Minibinder variants against a Selenomonas ascorbate-specific PTS system EIIA component

Target, the EIIA component: MLEDFVGEDDILLGESCKDWEEAVMRGAQPLLQRGIIEPAYVEAIKANHRAMPYMVIAPGIMLAHARPECGAHGVGLTLMTLREPVEFGSAHNDPVRLVITLATPDETKHLKMLEALTDFLMVPECLDNFLAARSVGEAMAILKGDEGK

Starting design, an 86-residue minibinder: MSEEERYFVSSLFKALLPVVVFFFHPSAVEPDEEKIERMVKEMAEIMLKKAGPDEEVIKIYEEAIEDAKKFLEKLKKRAKEEAAAQ

Folding the sequences together gives this model.
Amino acid sequence: MLEDFVGEDDILLGESCKDWEEAVMRGAQPLLQRGIIEPAYVEAIKANHRAMPYMVIAPGIMLAHARPECGAHGVGLTLMTLREPVEFGSAHNDPVRLVITLATPDETKHLKMLEALTDFLMVPECLDNFLAARSVGEAMAILKGDEGK
Amino acid sequence: MSEEERYFVSSLFKALLPVVVFFFHPSAVEPDEEKIERMVKEMAEIMLKKAGPDEEVIKIYEEAIEDAKKFLEKLKKRAKEEAAAQ
């Protein structure tokens, strides 16, 4: 489940970023501060997006990632909502309102993290509710599933 | 599964398989194509299990795997061009 990878300190709500580069850096901050990734990992995400902008994976959703050897030392996943949507250059999925930053030190967790993301994203009202969350506690409750108000 | 849910799953199939390809291909190293194919198939089977095995979903699964192979070839061509430019 996605809450197995995301704690309260990994959720950033209503962030204001002027462009996609700032959004990538801001979304990665919780992992940087804990040493899960190096600054080089953030630079690799930006370079990959410039080269082949395929990381906007669904309407409004950017999945920021790079290879582990670019500077990922642990498992981390952050979820950041943007106060104002940001253009990432996707022909079909812009503008972005949710930036997901994914890091894993090797391939063994990669599919499990993608599977957990799929479970979250397959419930459309779950995404809409997450984008509207006004507190980290509310956001965490949505990740854990609907408990009936 | 509703028609809207099936469409959304199809969209995720098509978006996430290139993510898997990219994770294992990055530009610095010759790709292990057999490993990439295995990991793409593994992810696609996970997603197929979640979507349920109906005829339309199976067709989407097959198309998404073929598209991921094409994406890999695109990355290989880009890596070769970058190496030749040095």

The site combines a nonpolar surface, including target I57, L111, L114, L121 and M122, with the acidic E107, E115 and D119. Binder helix 1 lays hydrophobic side chains across it, helix 2 adds packing and salt bridges, and helix 3 rests on target M52 and Y54. All structures and outcomes here are computed predictions, with nothing measured at the bench. Each trial mutates the binder and is compared with the parent, the best design so far.

Trial 1, F23T, gives a predicted loss. In the parent, this helix 1 phenylalanine lies against target P68, T104, E107 and H110. With threonine, the binder cannot be placed reliably, probably because a short, polar side chain cannot fill the space the ring occupies.

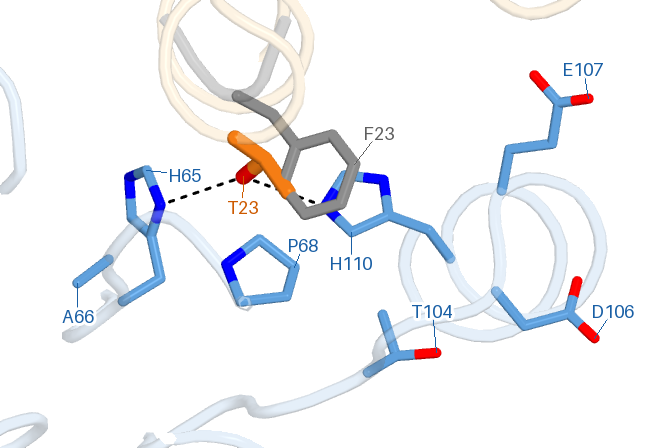
Binder F23T, with the old side chain in gray, the new one in orange and target residues, including P68, T104, E107 and H110, in blue. Dashes in these pictures mark polar contacts in a single prediction; the text counts only contacts that most of the models share.

In trial 2, F22L also brings a predicted loss. The helix 1 ring contacts target N48 and Y54, whereas leucine meets target R67 instead. Hydrophobic character alone seems not to replace the reach and flat face of phenylalanine.

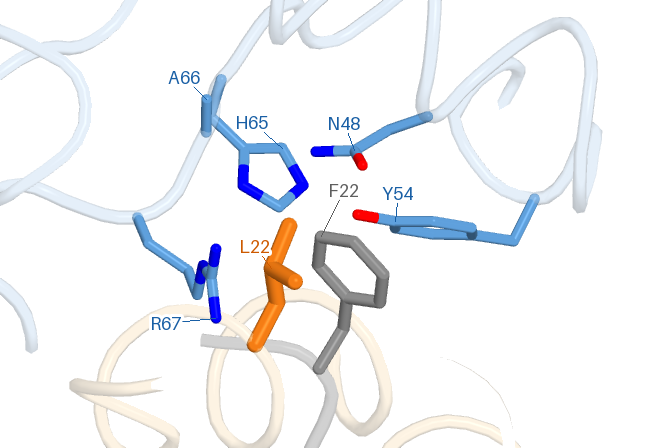
Binder F22L beside target N48, Y54 and R67.

Trial 3 makes V19R, and the predicted loss is large. The valine on helix 1 nestles against target L63, H65 and L114, while the arginine variant has no dependable binding mode. A long, charged side chain is likely hard to accommodate in this mostly nonpolar spot.

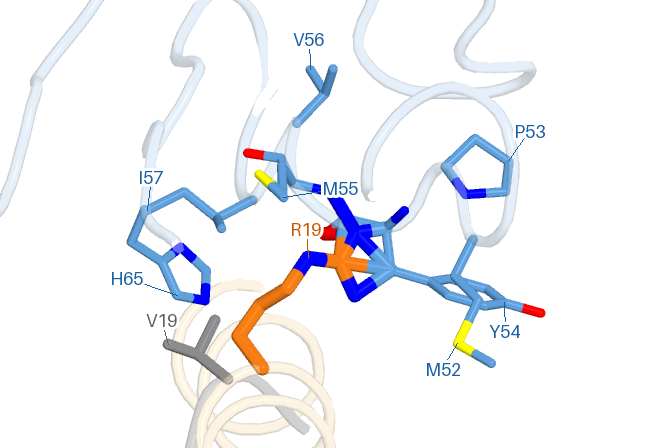
Binder V19R with target Y54, I57, H65 and neighboring residues.

Trial 4 pairs A15D with I46V, for a large predicted loss. Binder A15 on helix 1 touches target I57, and binder I46 on helix 2 touches target E115. The variant's placement is uncertain. Aspartate may bury a charge and valine may shorten a useful contact, but their effects cannot be separated.

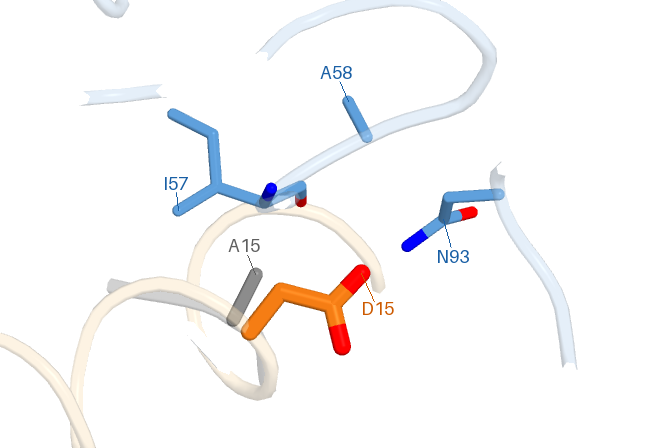
Binder A15D near target I57, A58 and N93.

A predicted loss follows E42D in trial 5. The helix 2 glutamate rests against target L111, and the aspartate variant yields no trustworthy complex. Since the charge is unchanged, the shorter side chain or aspartate's poorer fit in helices may be responsible.

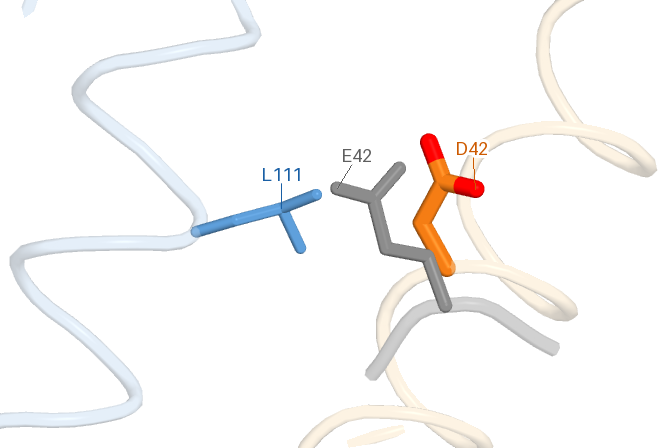
Binder E42D next to target L111.

Trial 6, L12R, produces a large predicted loss. The helix 1 leucine makes a nonpolar contact with target L121, and with arginine the binder finds no convincing position. The likely cost is moving a charged group out of water and against a hydrophobic patch.

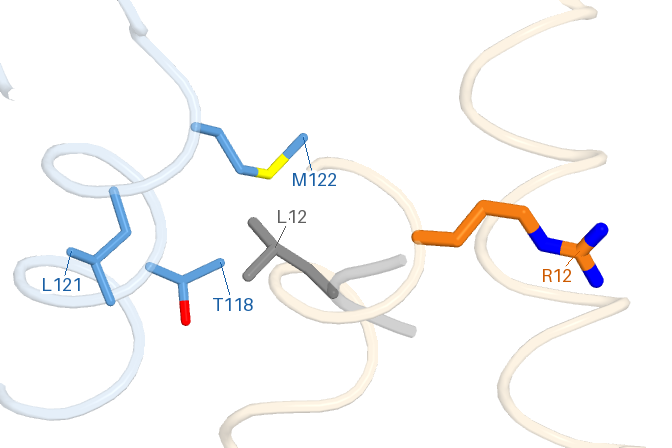
Binder L12R with target T118, L121 and M122.

With I46N in trial 7, the predicted loss is again large. Isoleucine lies along target E115, whose side chain has nonpolar carbons below its charged tip. Asparagine leaves the docking unresolved, suggesting that helix 2 benefits from hydrophobic bulk here even though the partner is acidic.

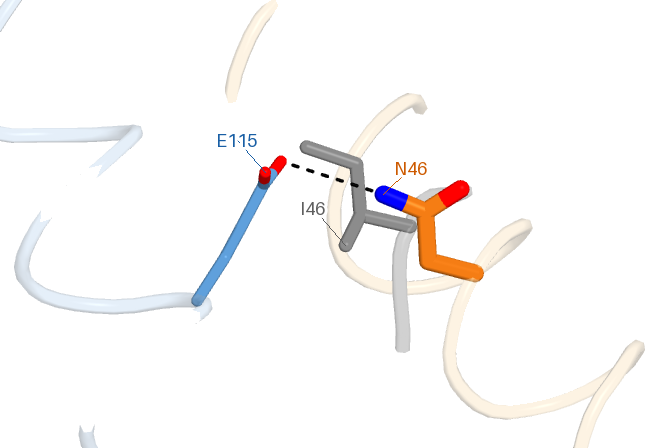
Binder I46N beside target E115.

Trial 8 combines K50S and F71Y and shows a large predicted loss. Binder K50 on helix 2 forms salt bridges with target E115 and D119 and contacts target T118 and M122. Binder F71 on helix 3 sits against target M52 and Y54. No reliable complex emerges for the variant. Serine cannot form salt bridges, but the added tyrosine hydroxyl could also contribute.

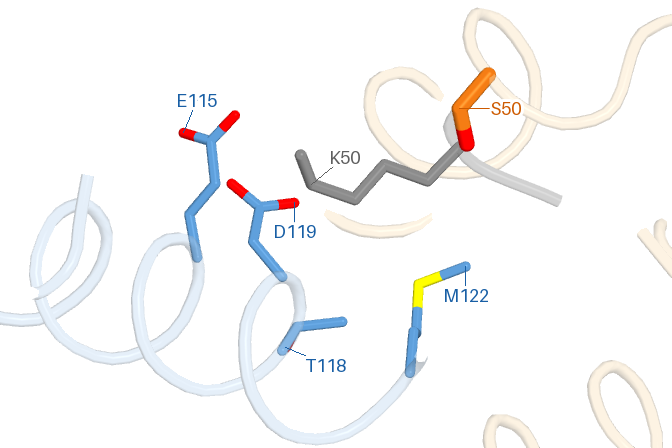
Binder K50S, laid onto the parent's pose, with target E115, T118, D119 and M122.

Trial 9 introduces E5R and S27G, for a predicted gain. Neither original residue keeps steady contact with the target. R5 on helix 1 now hydrogen-bonds to the backbone of target M122, and G27 in the following loop grazes target R67 and E69, while binder M39 eases away from target L111. Arginine's reach and glycine's flexibility could each help. Both mutations are carried forward in the new parent.

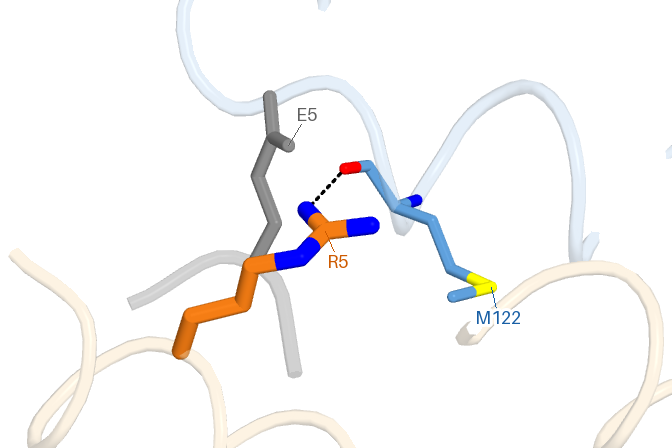
Binder E5R near target M122.

In trial 10, F23Y with M39E causes a large predicted loss. Tyrosine retains the contacts with target P68 and H110 but gives up target T104, D106 and E107. Binder position 39 on helix 2 only brushes target L111 before and after. The hydroxyl may displace the ring, or the new glutamate may be unwelcome near an acidic surface.

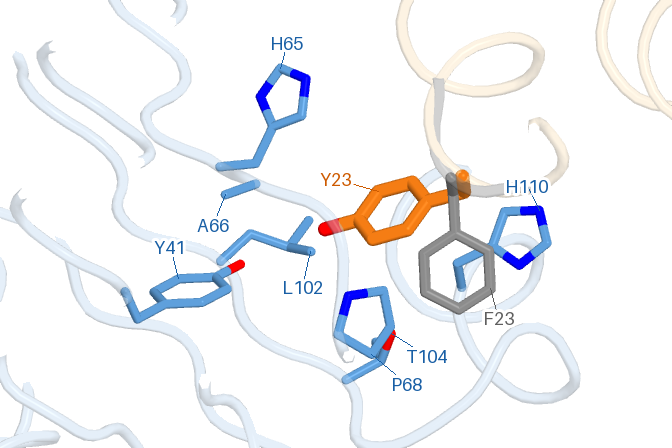
Binder F23Y among target H65, P68, T104 and H110.

Trial 11 tests P26N, and the result is a large predicted loss. This proline, in the loop after helix 1, has only glancing contact with target R67 and E69, yet the variant cannot be docked with confidence. Such light contacts do not explain the result. In this parent, proline's rigidity may help position the loop.

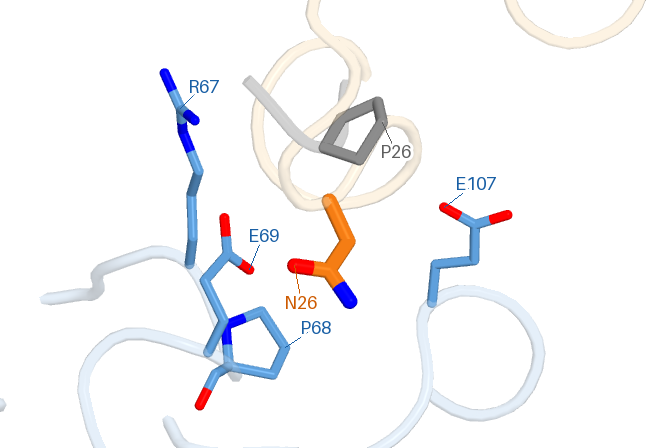
Binder P26N with target R67, P68, E69 and E107.

A51G and R78A together give a large predicted loss in trial 12. Binder A51 on helix 2 just reaches target M122, and binder R78 on helix 3 leans on target M52. How the variant would sit is unclear. Glycine may loosen its helix and alanine is probably too short to keep the methionine contact, so either could matter.

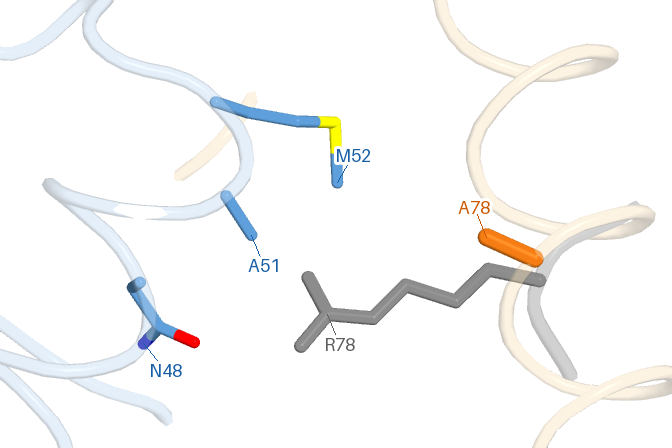
Binder R78A, laid onto the parent's pose, with target N48, A51 and M52.

Trial 13, F23W, leaves the prediction essentially unchanged. Tryptophan keeps the contacts with target P68, T104, D106, E107 and H110 and adds target P105, while binder L16 picks up target I57. The site appears to accept a larger aromatic ring without rewarding it, and the parent keeps F23.

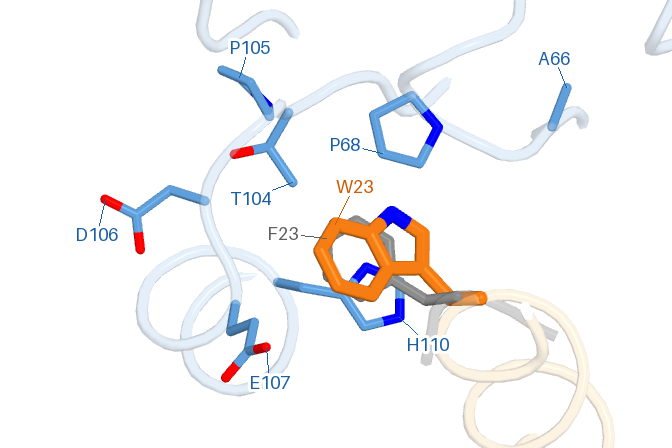
Binder F23W among target P68, T104, P105, D106, E107 and H110.

Trial 14 makes P31V, with a large predicted loss. Neither side chain at this loop position has lasting contact with the target. Elsewhere, binder R5 loses its hydrogen bond to target M122, and binder F22 and K50 lose packing against target A66 and D119, respectively. New contacts from binder L12, L16 and H25 to target T118, I57 and R67 do not compensate. The effect is probably indirect, through the shape of the loop.

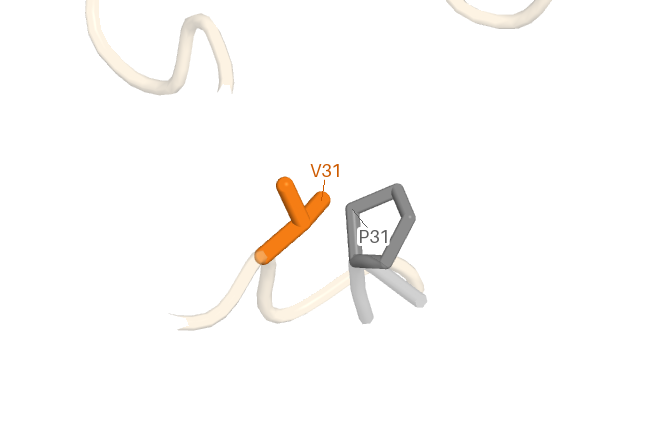
Binder P31V, with no target residue close enough to be drawn.

For L12Q and F23V in trial 15, the predicted loss is large. The parent uses L12 against target L121 and F23 against the patch around target P68 and H110, and the variant has no well-defined placement. Both mutations reduce nonpolar surface on helix 1, in line with trials 1 and 6, though their shares are unknown.

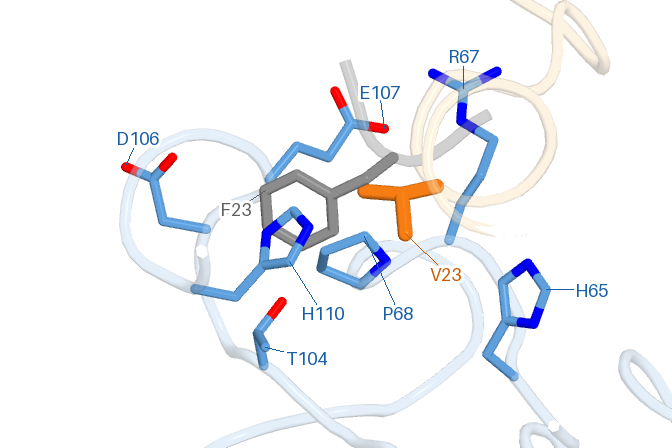
Binder F23V near target P68, T104, E107 and H110.

Trial 16, F23N, leads to a large predicted loss. Asparagine gives up the ring's contacts and merely skims target H65, A66 and R67. Binder K35, R38 and M39 gain contacts with target E107, but binder F8 and F22 lose target A58 and A66, respectively. As with threonine, a small polar residue seems unable to stand in for an aromatic one.

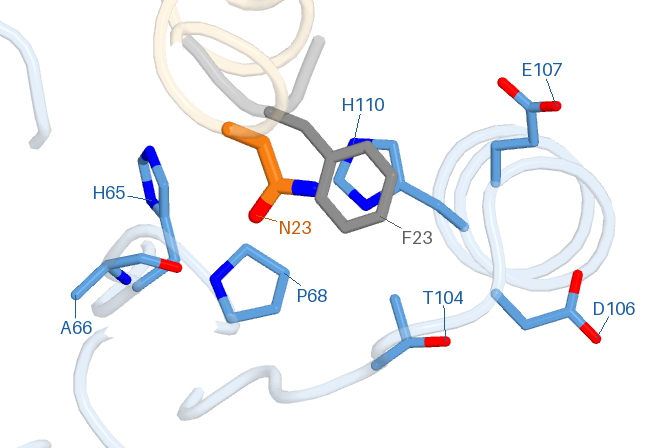
Binder F23N with target H65, A66, P68 and H110.

Trial 17 makes P18K, and the predicted gain is large. Both residues contact target Y54, so the contact changes lie elsewhere on helix 1. Binder R5 reaches target P124, binder S11 hydrogen-bonds to the backbone of target I57, and binder F13 meets target M122. Binder V20 and F23 let go of target L111 and D106, respectively. Proline lacks the backbone NH that a helix uses for hydrogen bonding, so replacing it may let helix 1 settle better, whether or not lysine's charge matters. This variant becomes the parent.

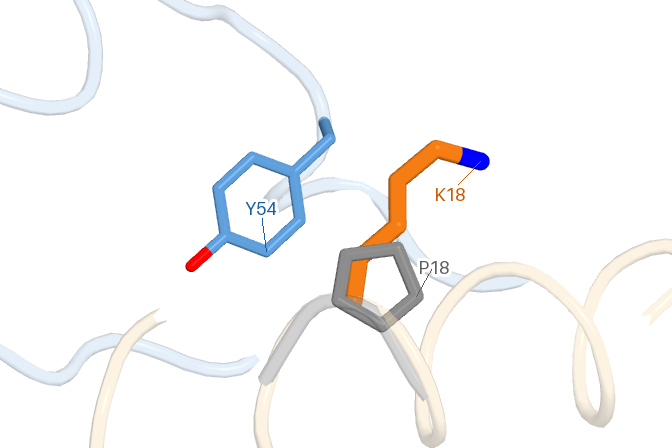
Binder P18K beside target Y54.

Trial 18 repeats P26N, this time for a predicted gain. Proline lightly touches target R67, and asparagine extends that faint contact to target P68 and E69. Binder F23 regains target D106, while binder L12 loses a backbone hydrogen bond with target I57 and binder V19 loses target L63. The parent differs from that of trial 11 only by P18K, so the effect depends on position 18, perhaps because a more regular helix suits a different loop shape. N26 is kept.

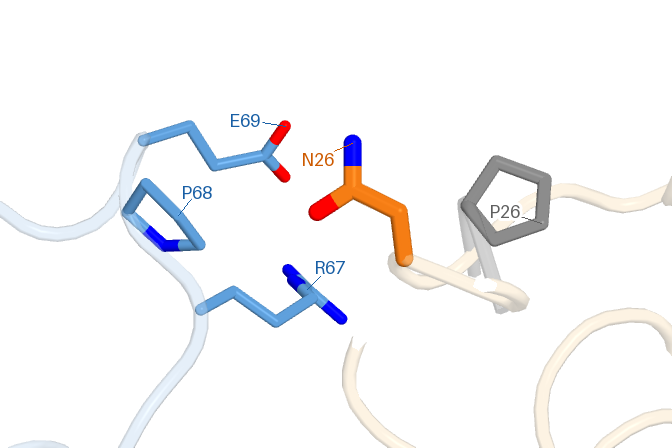
Binder P26N with target R67, P68 and E69.

The best design overall carries E5R, P18K, P26N and S27G. Its interface is confidently modelled, and it shows a large predicted gain over the start.

Final design: MSEERRYFVSSLFKALLKVVVFFFHNGAVEPDEEKIERMVKEMAEIMLKKAGPDEEVIKIYEEAIEDAKKFLEKLKKRAKEEAAAQ

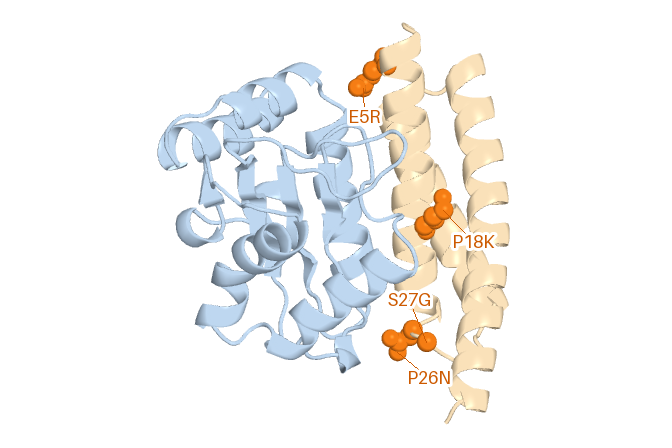
The whole final complex, with the target in pale blue, the binder in pale orange and side chains that differ from the start as orange spheres.

Against this target, the predictions favor a first helix with a hydrophobic face and no proline at position 18. On the binder, that means leucine at 12 against target L121, a compact nonpolar residue at 19 against target H65 and L114, and phenylalanine over leucine at 22. Position 23 calls for phenylalanine or tryptophan against target P68 and H110. In the final model, binder F8 and A15 extend this face, while binder R5 and S11 hydrogen-bond to the target backbone.

On helix 2, the predictions favor glutamate over aspartate at 42 and a bulky hydrophobic residue at 46. The best design also keeps binder K35 and K50 paired with the target's acidic E107, E115 and D119, and binder F71, L75 and R78 over target M52, although no trial isolates these residues.

The changes predicted to be worth avoiding in the binder are arginine at 12 or 19, small polar residues at 23 or 46, and valine in place of the loop proline at 31. Asparagine at 26 is favored only alongside K18, so a loop mutation is best judged together with the helix that leads into it.